# Designing a minibinder against a TusD homolog

The target is the sulfurtransferase TusD homolog from Paraphotobacterium marinum.

Target sequence: MLIVKYLLIINKASYNSQRIISSLLFAEALLKKDHIIDKVFFYADATTIANKNIYYSSDETNFLEKWVKLSKNYKFELHLCHTAASKRGIVESNTDYLDTNFILSGLSVMSESLLMVDRVVQF

Starting binder: QVYFIDEDGKISEDSYHFNANPKILEKAKKYLEKKDSKKSKEILKEVKDILEIFKSIGLTPEQFDKDQ

Every structure and outcome here is computed, and none is measured.

## Variant 1

Problem: Binder loop residue Ala20 makes a backbone hydrogen bond with target Gln122 and touches Phe123. The binder's Glu46, in helix 2, meets target Arg119, and its loop residue Asp67 bonds to target Gln18's backbone. Is A20L/E46D/D67Y predicted to bind more strongly than the start?

Solution: No, more weakly. Asp46 gains a salt bridge to Arg119 and Tyr67 rests against Gln18, but binder Leu20 and Phe18 lose their backbone bonds to the target strand. Leucine may be too bulky to let the backbones meet.

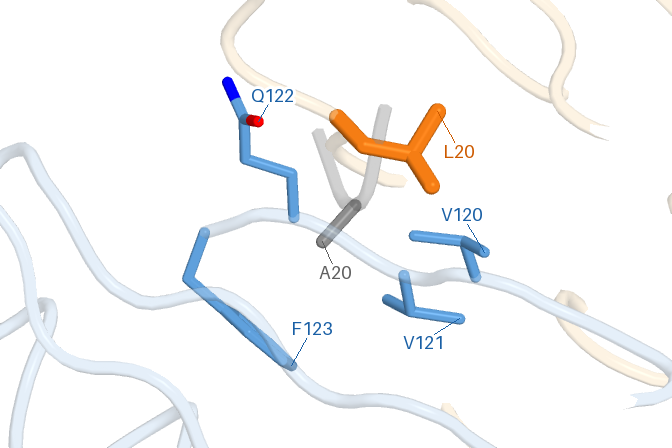
A20L beside target Val120 through Phe123, with the old side chain gray, the new one orange and target residues blue. Dashes in these pictures mark polar contacts in a single prediction; the description keeps to bonds found in a majority of the models.

## Variant 2

Problem: In the binder's loops, Phe4 has no lasting target contact, while Ala20 touches target Gln122 and Phe123. True or false: F4L/A20G would boost predicted affinity.

Solution: True, predicted affinity rises, and this becomes the running best. Gly20 gives up Phe123 but keeps the Gln122 bond, while binder Ile53 and Ile57 reach target Ala29. The binder may settle differently, though neither substitution is tested alone.

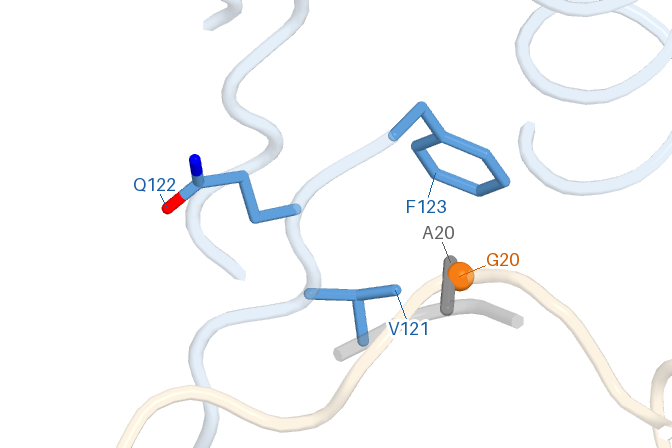
A20G beside target Val121, Gln122 and Phe123.

## Variant 3

Problem: Phe18, on the binder's strand, pairs its backbone with target Val120 and Gln122. Would you keep F18Y or drop it?

Solution: Either way; predicted binding hardly shifts, and Phe18 stays. Tyrosine preserves the pairing, probably because these bonds do not involve the side chain.

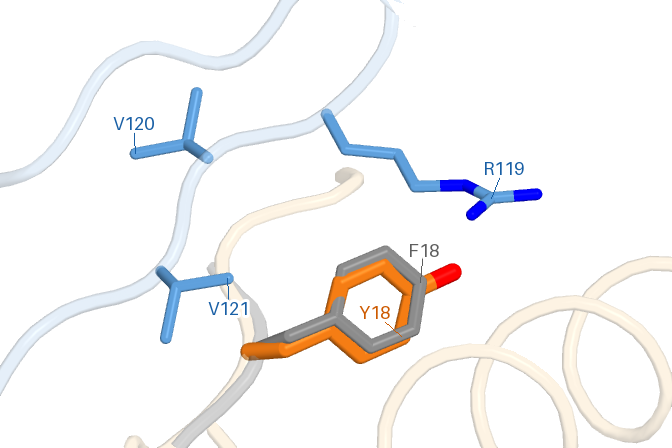
F18Y beside target Arg119, Val120 and Val121.

## Variant 4

Problem: Binder Val2 (loop) and His17 (strand) touch target Val120, while binder Ile24 (helix 1) and Asp65 (loop) have no regular target partner. Is V2P/H17I/I24G/D65F predicted to strengthen or weaken binding?

Solution: Neither; predicted binding stays about level, and the running best stands. Ile17 touches target Val120 and Gln122, but Pro2 disengages and binder Asp67 loses its bonds to the target backbone. Gains and losses may cancel.

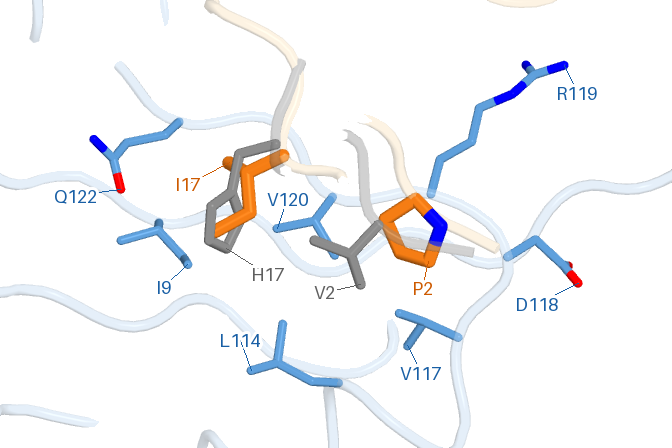
H17I and V2P with target residues including Val120 and Gln122.

## Variant 5

Problem: Glu52, in binder helix 2, only grazes target Lys33. Is E52P a predicted upgrade for binding?

Solution: No, it is a large predicted downgrade. Pro52 has no stable contact, and binder Ile53 and Ile57 lose target Ala29. Proline lacks the amide hydrogen a helix needs, so it probably distorts the support for those neighbors.

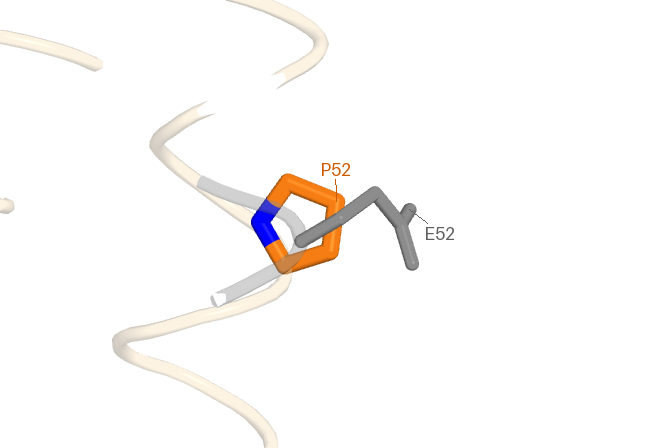
E52P, with no target residue near enough to draw.

## Variant 6

Problem: Binder loop residue Asp67 touches target Ser17 and hydrogen-bonds to the backbone of target Gln18 and Arg19. Is D67E expected to increase affinity?

Solution: No, little change is expected, so Asp67 remains. The longer glutamate touches Gln18 but loses the hydrogen bonds, suggesting that they add little or that shifts in nearby packing compensate.

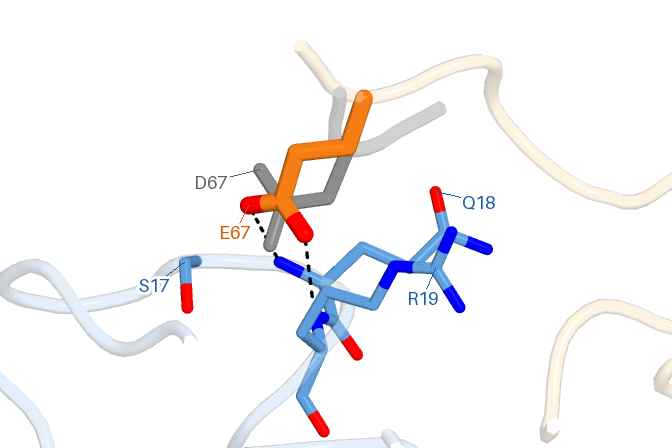
D67E beside target Ser17, Gln18 and Arg19.

## Variant 7

Problem: In binder helix 2, Glu52 grazes target Lys33 and Ile57 lies against target Leu25 and Ala29. Binder loop residues Val2 and Phe64 touch target Val120 and Ser22, respectively. Is V2E/E52M/I57W/F64L modelled as a stronger binder than the running best?

Solution: No, as a weaker one. Trp57 spreads over target Ser22, Leu25 and Phe26, but Glu2 and Leu64 disengage, and binder Asp67 lets go of target Gln18. The loop losses may outweigh anything the larger ring offers.

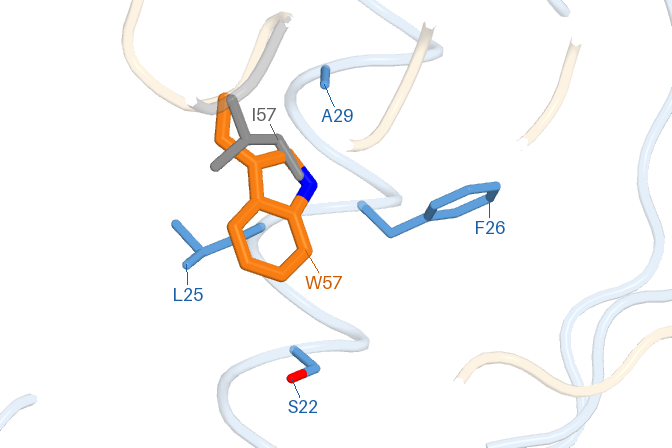
I57W beside target Ser22, Leu25, Phe26 and Ala29.

## Variant 8

Problem: Binder loop residue Gly20 bonds to target Gln122, and Ile53 in helix 2 nestles among target Phe26, Ala29, Leu30 and Lys33. True or false: G20F/I53A would boost predicted affinity.

Solution: False; predicted affinity falls sharply, and the binder cannot be placed reliably. Phenylalanine may crowd the strand pairing while alanine leaves a hydrophobic patch uncovered, but their effects cannot be separated.

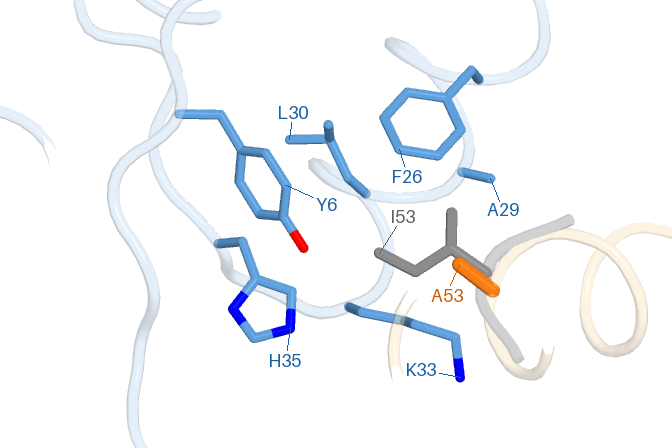
I53A laid onto the earlier design's pose, near target Phe26, Ala29, Leu30 and Lys33.

## Variant 9

Problem: In binder helix 2, Phe54 touches target Phe26 and Phe123, and Ile57 touches target Leu25 and Ala29. Binder loop residues Leu59 and Lys66 brush target Leu25 and Gln18, respectively. Would you keep F54Y/I57V/L59M/K66Y or drop it?

Solution: Drop it; predicted binding suffers. Met59 settles on Leu25 and Tyr66 on target Gln18 and Arg19, but Tyr54 loses Phe123 and Val57 loses Leu25. An added hydroxyl and a shorter side chain may suit this nonpolar surface poorly.

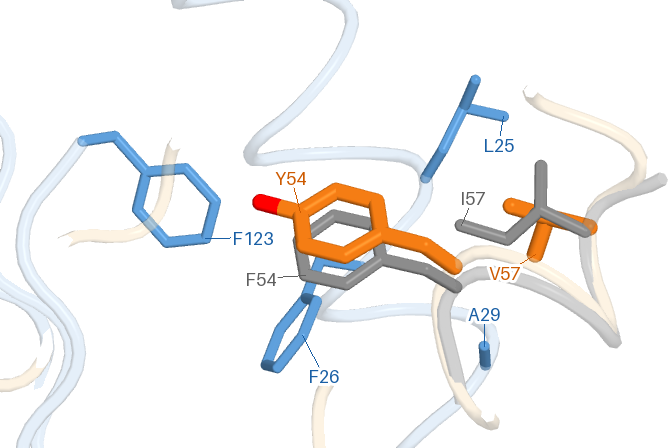
I57V and F54Y beside target Leu25, Phe26, Ala29 and Phe123.

## Variant 10

Problem: The binder's loop Gly20 bonds to target Gln122, and its helical Phe54 spans target Phe26 and Phe123. Is G20A/F54L predicted to strengthen or weaken binding?

Solution: Neither; the prediction is about the same, and the running best is unchanged. Leu54 keeps only Phe26, while Ala20 retains the bond and picks up Phe123. Its methyl group may make up for the missing ring.

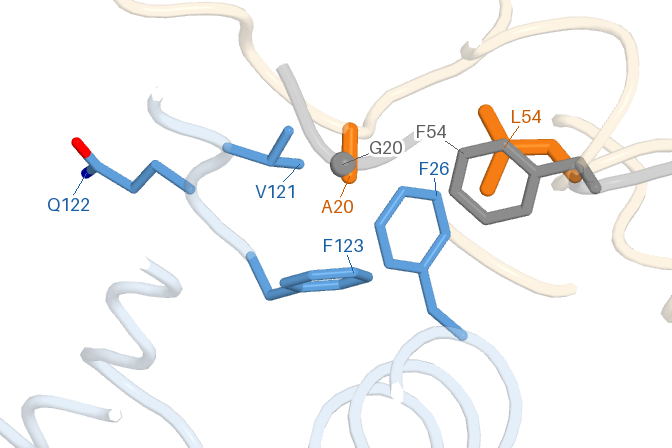
G20A and F54L beside target Phe26, Val121, Gln122 and Phe123.

## Variant 11

Problem: Binder Ile53 sits against target Phe26, Ala29, Leu30 and Lys33, and its helix neighbor Glu52 skims Lys33. Binder loop residues Gln1 and Leu59 just reach target Asp118 and Leu25, respectively. Is Q1E/E52Q/I53S/L59A a predicted upgrade?

Solution: No, it is a steep predicted downgrade, with no dependable bound arrangement. Only Ile53 among the replaced residues is well packed on the target, so small, polar serine there is the likeliest cause.

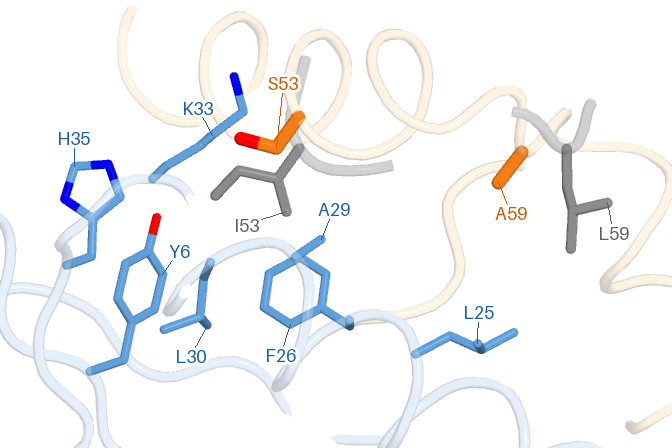
I53S and L59A laid onto the earlier design's pose, near target Leu25, Phe26, Ala29 and Leu30.

## Variant 12

Problem: Ser15, in the loop before the binder's strand, has no persistent target contact. Is S15G expected to increase affinity?

Solution: Yes, an increase is expected, and Gly15 is carried forward. It has no persistent contact either, but binder Tyr16 now reaches target Leu114, and binder Tyr3 reaches target Gln122. Glycine's backbone freedom may let the loop lie closer to the target.

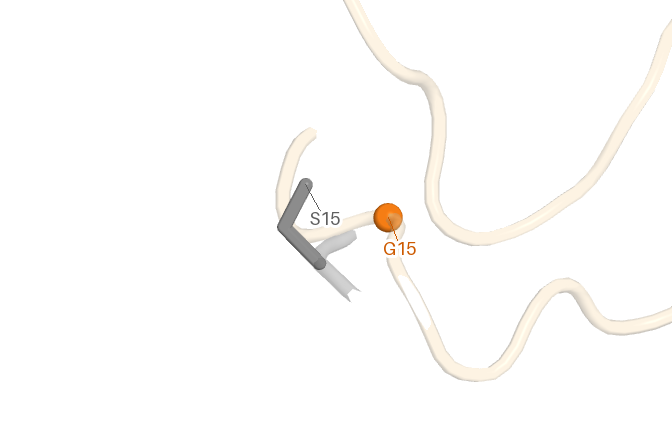
S15G, with no target residue near enough to draw.

## Variant 13

Problem: In the binder's loops, Val2 now lacks a firm contact, Tyr16 touches target Leu114 and Gln63 brushes target Gln18. Glu46 in helix 2 forms a salt bridge with target Arg119. Is V2H/Y16K/E46S/Q63N predicted to bind more strongly than the running best?

Solution: Yes, and it becomes the running best. Lys16 hydrogen-bonds to the backbone of target Leu114 and Val117, lies against Asp118 and pairs its own backbone with Val120. Ser46 hydrogen-bonds to Arg119, while His2 and Asn63 make only glancing contact. Lysine's amine suits exposed carbonyl oxygens and plausibly helps, though it is not tested alone.

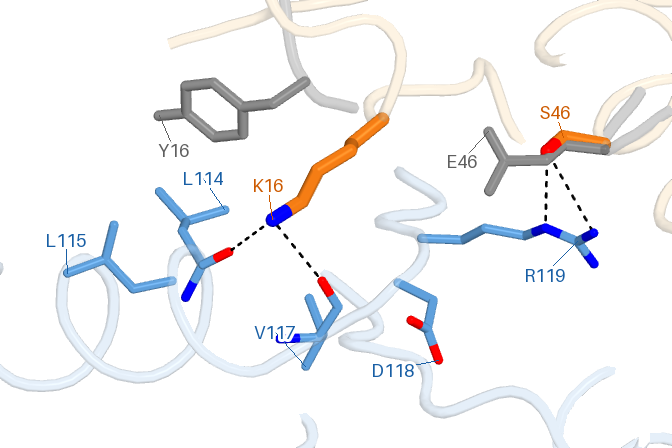
Y16K and E46S, with the old binder laid onto the new pose, near target Leu114, Val117, Asp118 and Arg119.

## Variant 14

Problem: Among binder loop residues, Leu4 has no settled contact, Leu59 touches target Ser22 and Asp65 bonds through its backbone to target Gln18. True or false: L4D/L59R/D65E would boost predicted affinity.

Solution: False; predicted affinity stays roughly level, so none is kept. Arg59 hydrogen-bonds to Gln18 and Ser22, but binder Glu65 and Phe64 leave Gln18, perhaps an even trade on this polar surface.

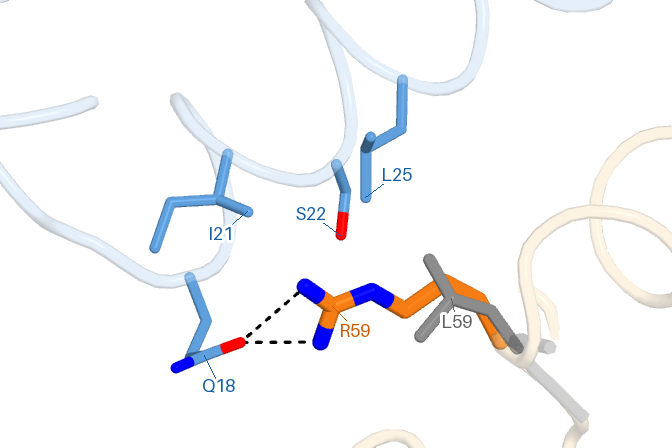
L59R beside target Gln18, Ile21, Ser22 and Leu25.

## Variant 15

Problem: Binder loop residue Lys16 bonds to target Leu114, Val117 and Val120. In helix 2, Ser46 bonds to target Arg119, and Ile53 touches target Phe26, Leu30 and Lys33. Is K16W/S46Y/I53M a predicted upgrade?

Solution: No, predicted binding is far worse. Trp16 merely brushes Val120, and Tyr46 touches Arg119 without a hydrogen bond. Met53 still covers target Phe26, Ala29 and Leu30, so the lost polar bonds seem the likelier explanation.

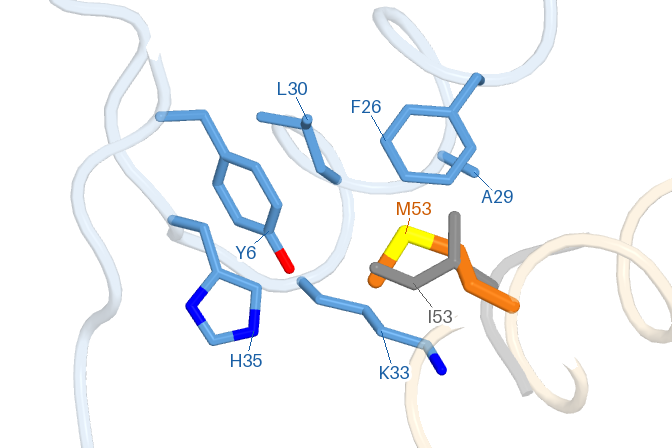
I53M with target residues including Phe26, Ala29, Leu30 and Lys33.

## Variant 16

Problem: Binder strand residue Phe18 pairs with target Val120 and Gln122 and leans on Arg119. In helix 2, Ile50 touches target Phe26 and Val121, while Ser56 skims target Ala29 and Lys33. Is F18W/I50Y/S56R expected to increase affinity?

Solution: No, a large decrease is expected, and no trustworthy complex emerges. Larger rings may overfill the interface, and Arg56 might repel Lys33, but there are no contacts to confirm either idea.

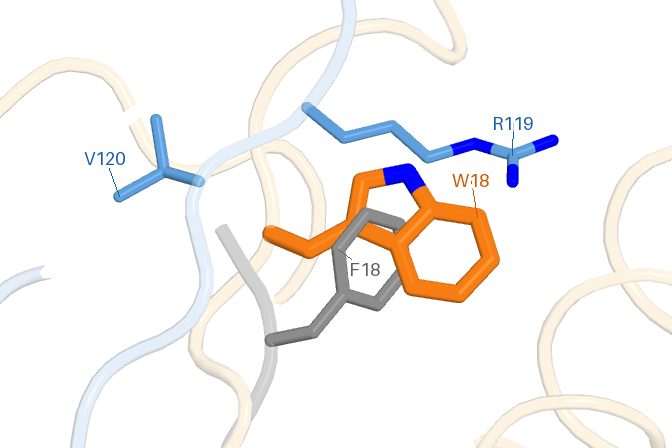
F18W beside target Arg119 and Val120.

## Variant 17

Problem: In the binder's loops, Leu59 touches target Ser22, while Asn21 and Lys66 have no consistent partner. Is N21D/L59F/K66P predicted to bind more strongly than the running best?

Solution: Yes, and all three substitutions are kept. Phe59 covers target Gln18 and Ser22, Pro66 rests on target Arg19, and Asp21 just reaches that arginine. Binder Gln68 gains a backbone bond with Gln18. A broader ring and a stiffer tail may together improve the fit.

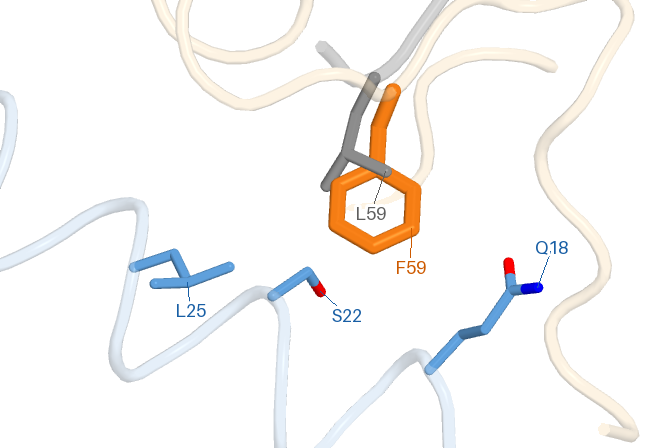
L59F beside target Gln18, Ser22 and Leu25.

## What this target wants

The best design overall combines V2H/F4L/S15G/Y16K/A20G/N21D/E46S/L59F/Q63N/K66P. It is predicted to bind far better than the start, with a confidently modelled interface.

Final sequence: QHYLIDEDGKISEDGKHFNGDPKILEKAKKYLEKKDSKKSKEILKSVKDILEIFKSIGFTPENFDPDQ

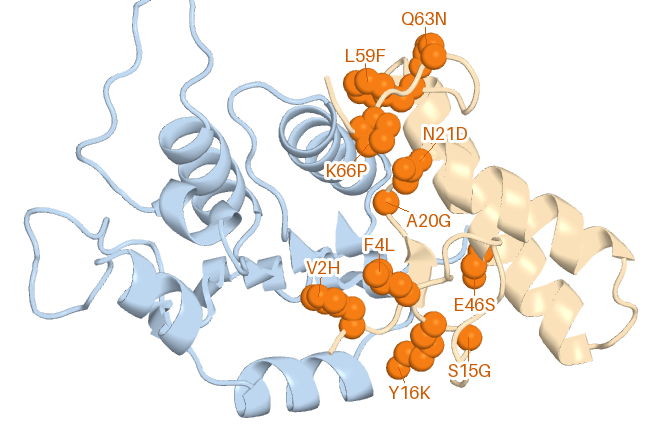
The final complex, with the target pale blue, the binder pale orange and side chains that differ from the start as orange spheres.

The predictions favor backbone pairing from binder positions 16, 18 and 20 to target Val120 and Gln122. That arrangement suits glycine at 15, lysine at 16, phenylalanine or tyrosine at 18, and glycine or alanine at 20. Nearby, binder Ser46 and Asp49 give target Arg119 a hydrogen bond and a salt bridge.

They also favor a hydrophobic face of binder Ile50, Ile53, Phe54 and Ile57 around target Phe26, with binder Phe59, Phe64 and Pro66 covering target Gln18, Arg19 and Ser22.

They argue against proline at binder position 52 in the helix. Less directly, since these substitutions come in groups, they disfavor bulk at 20, small or polar residues at 53, tryptophan at 16 or 18, and tyrosine at 50.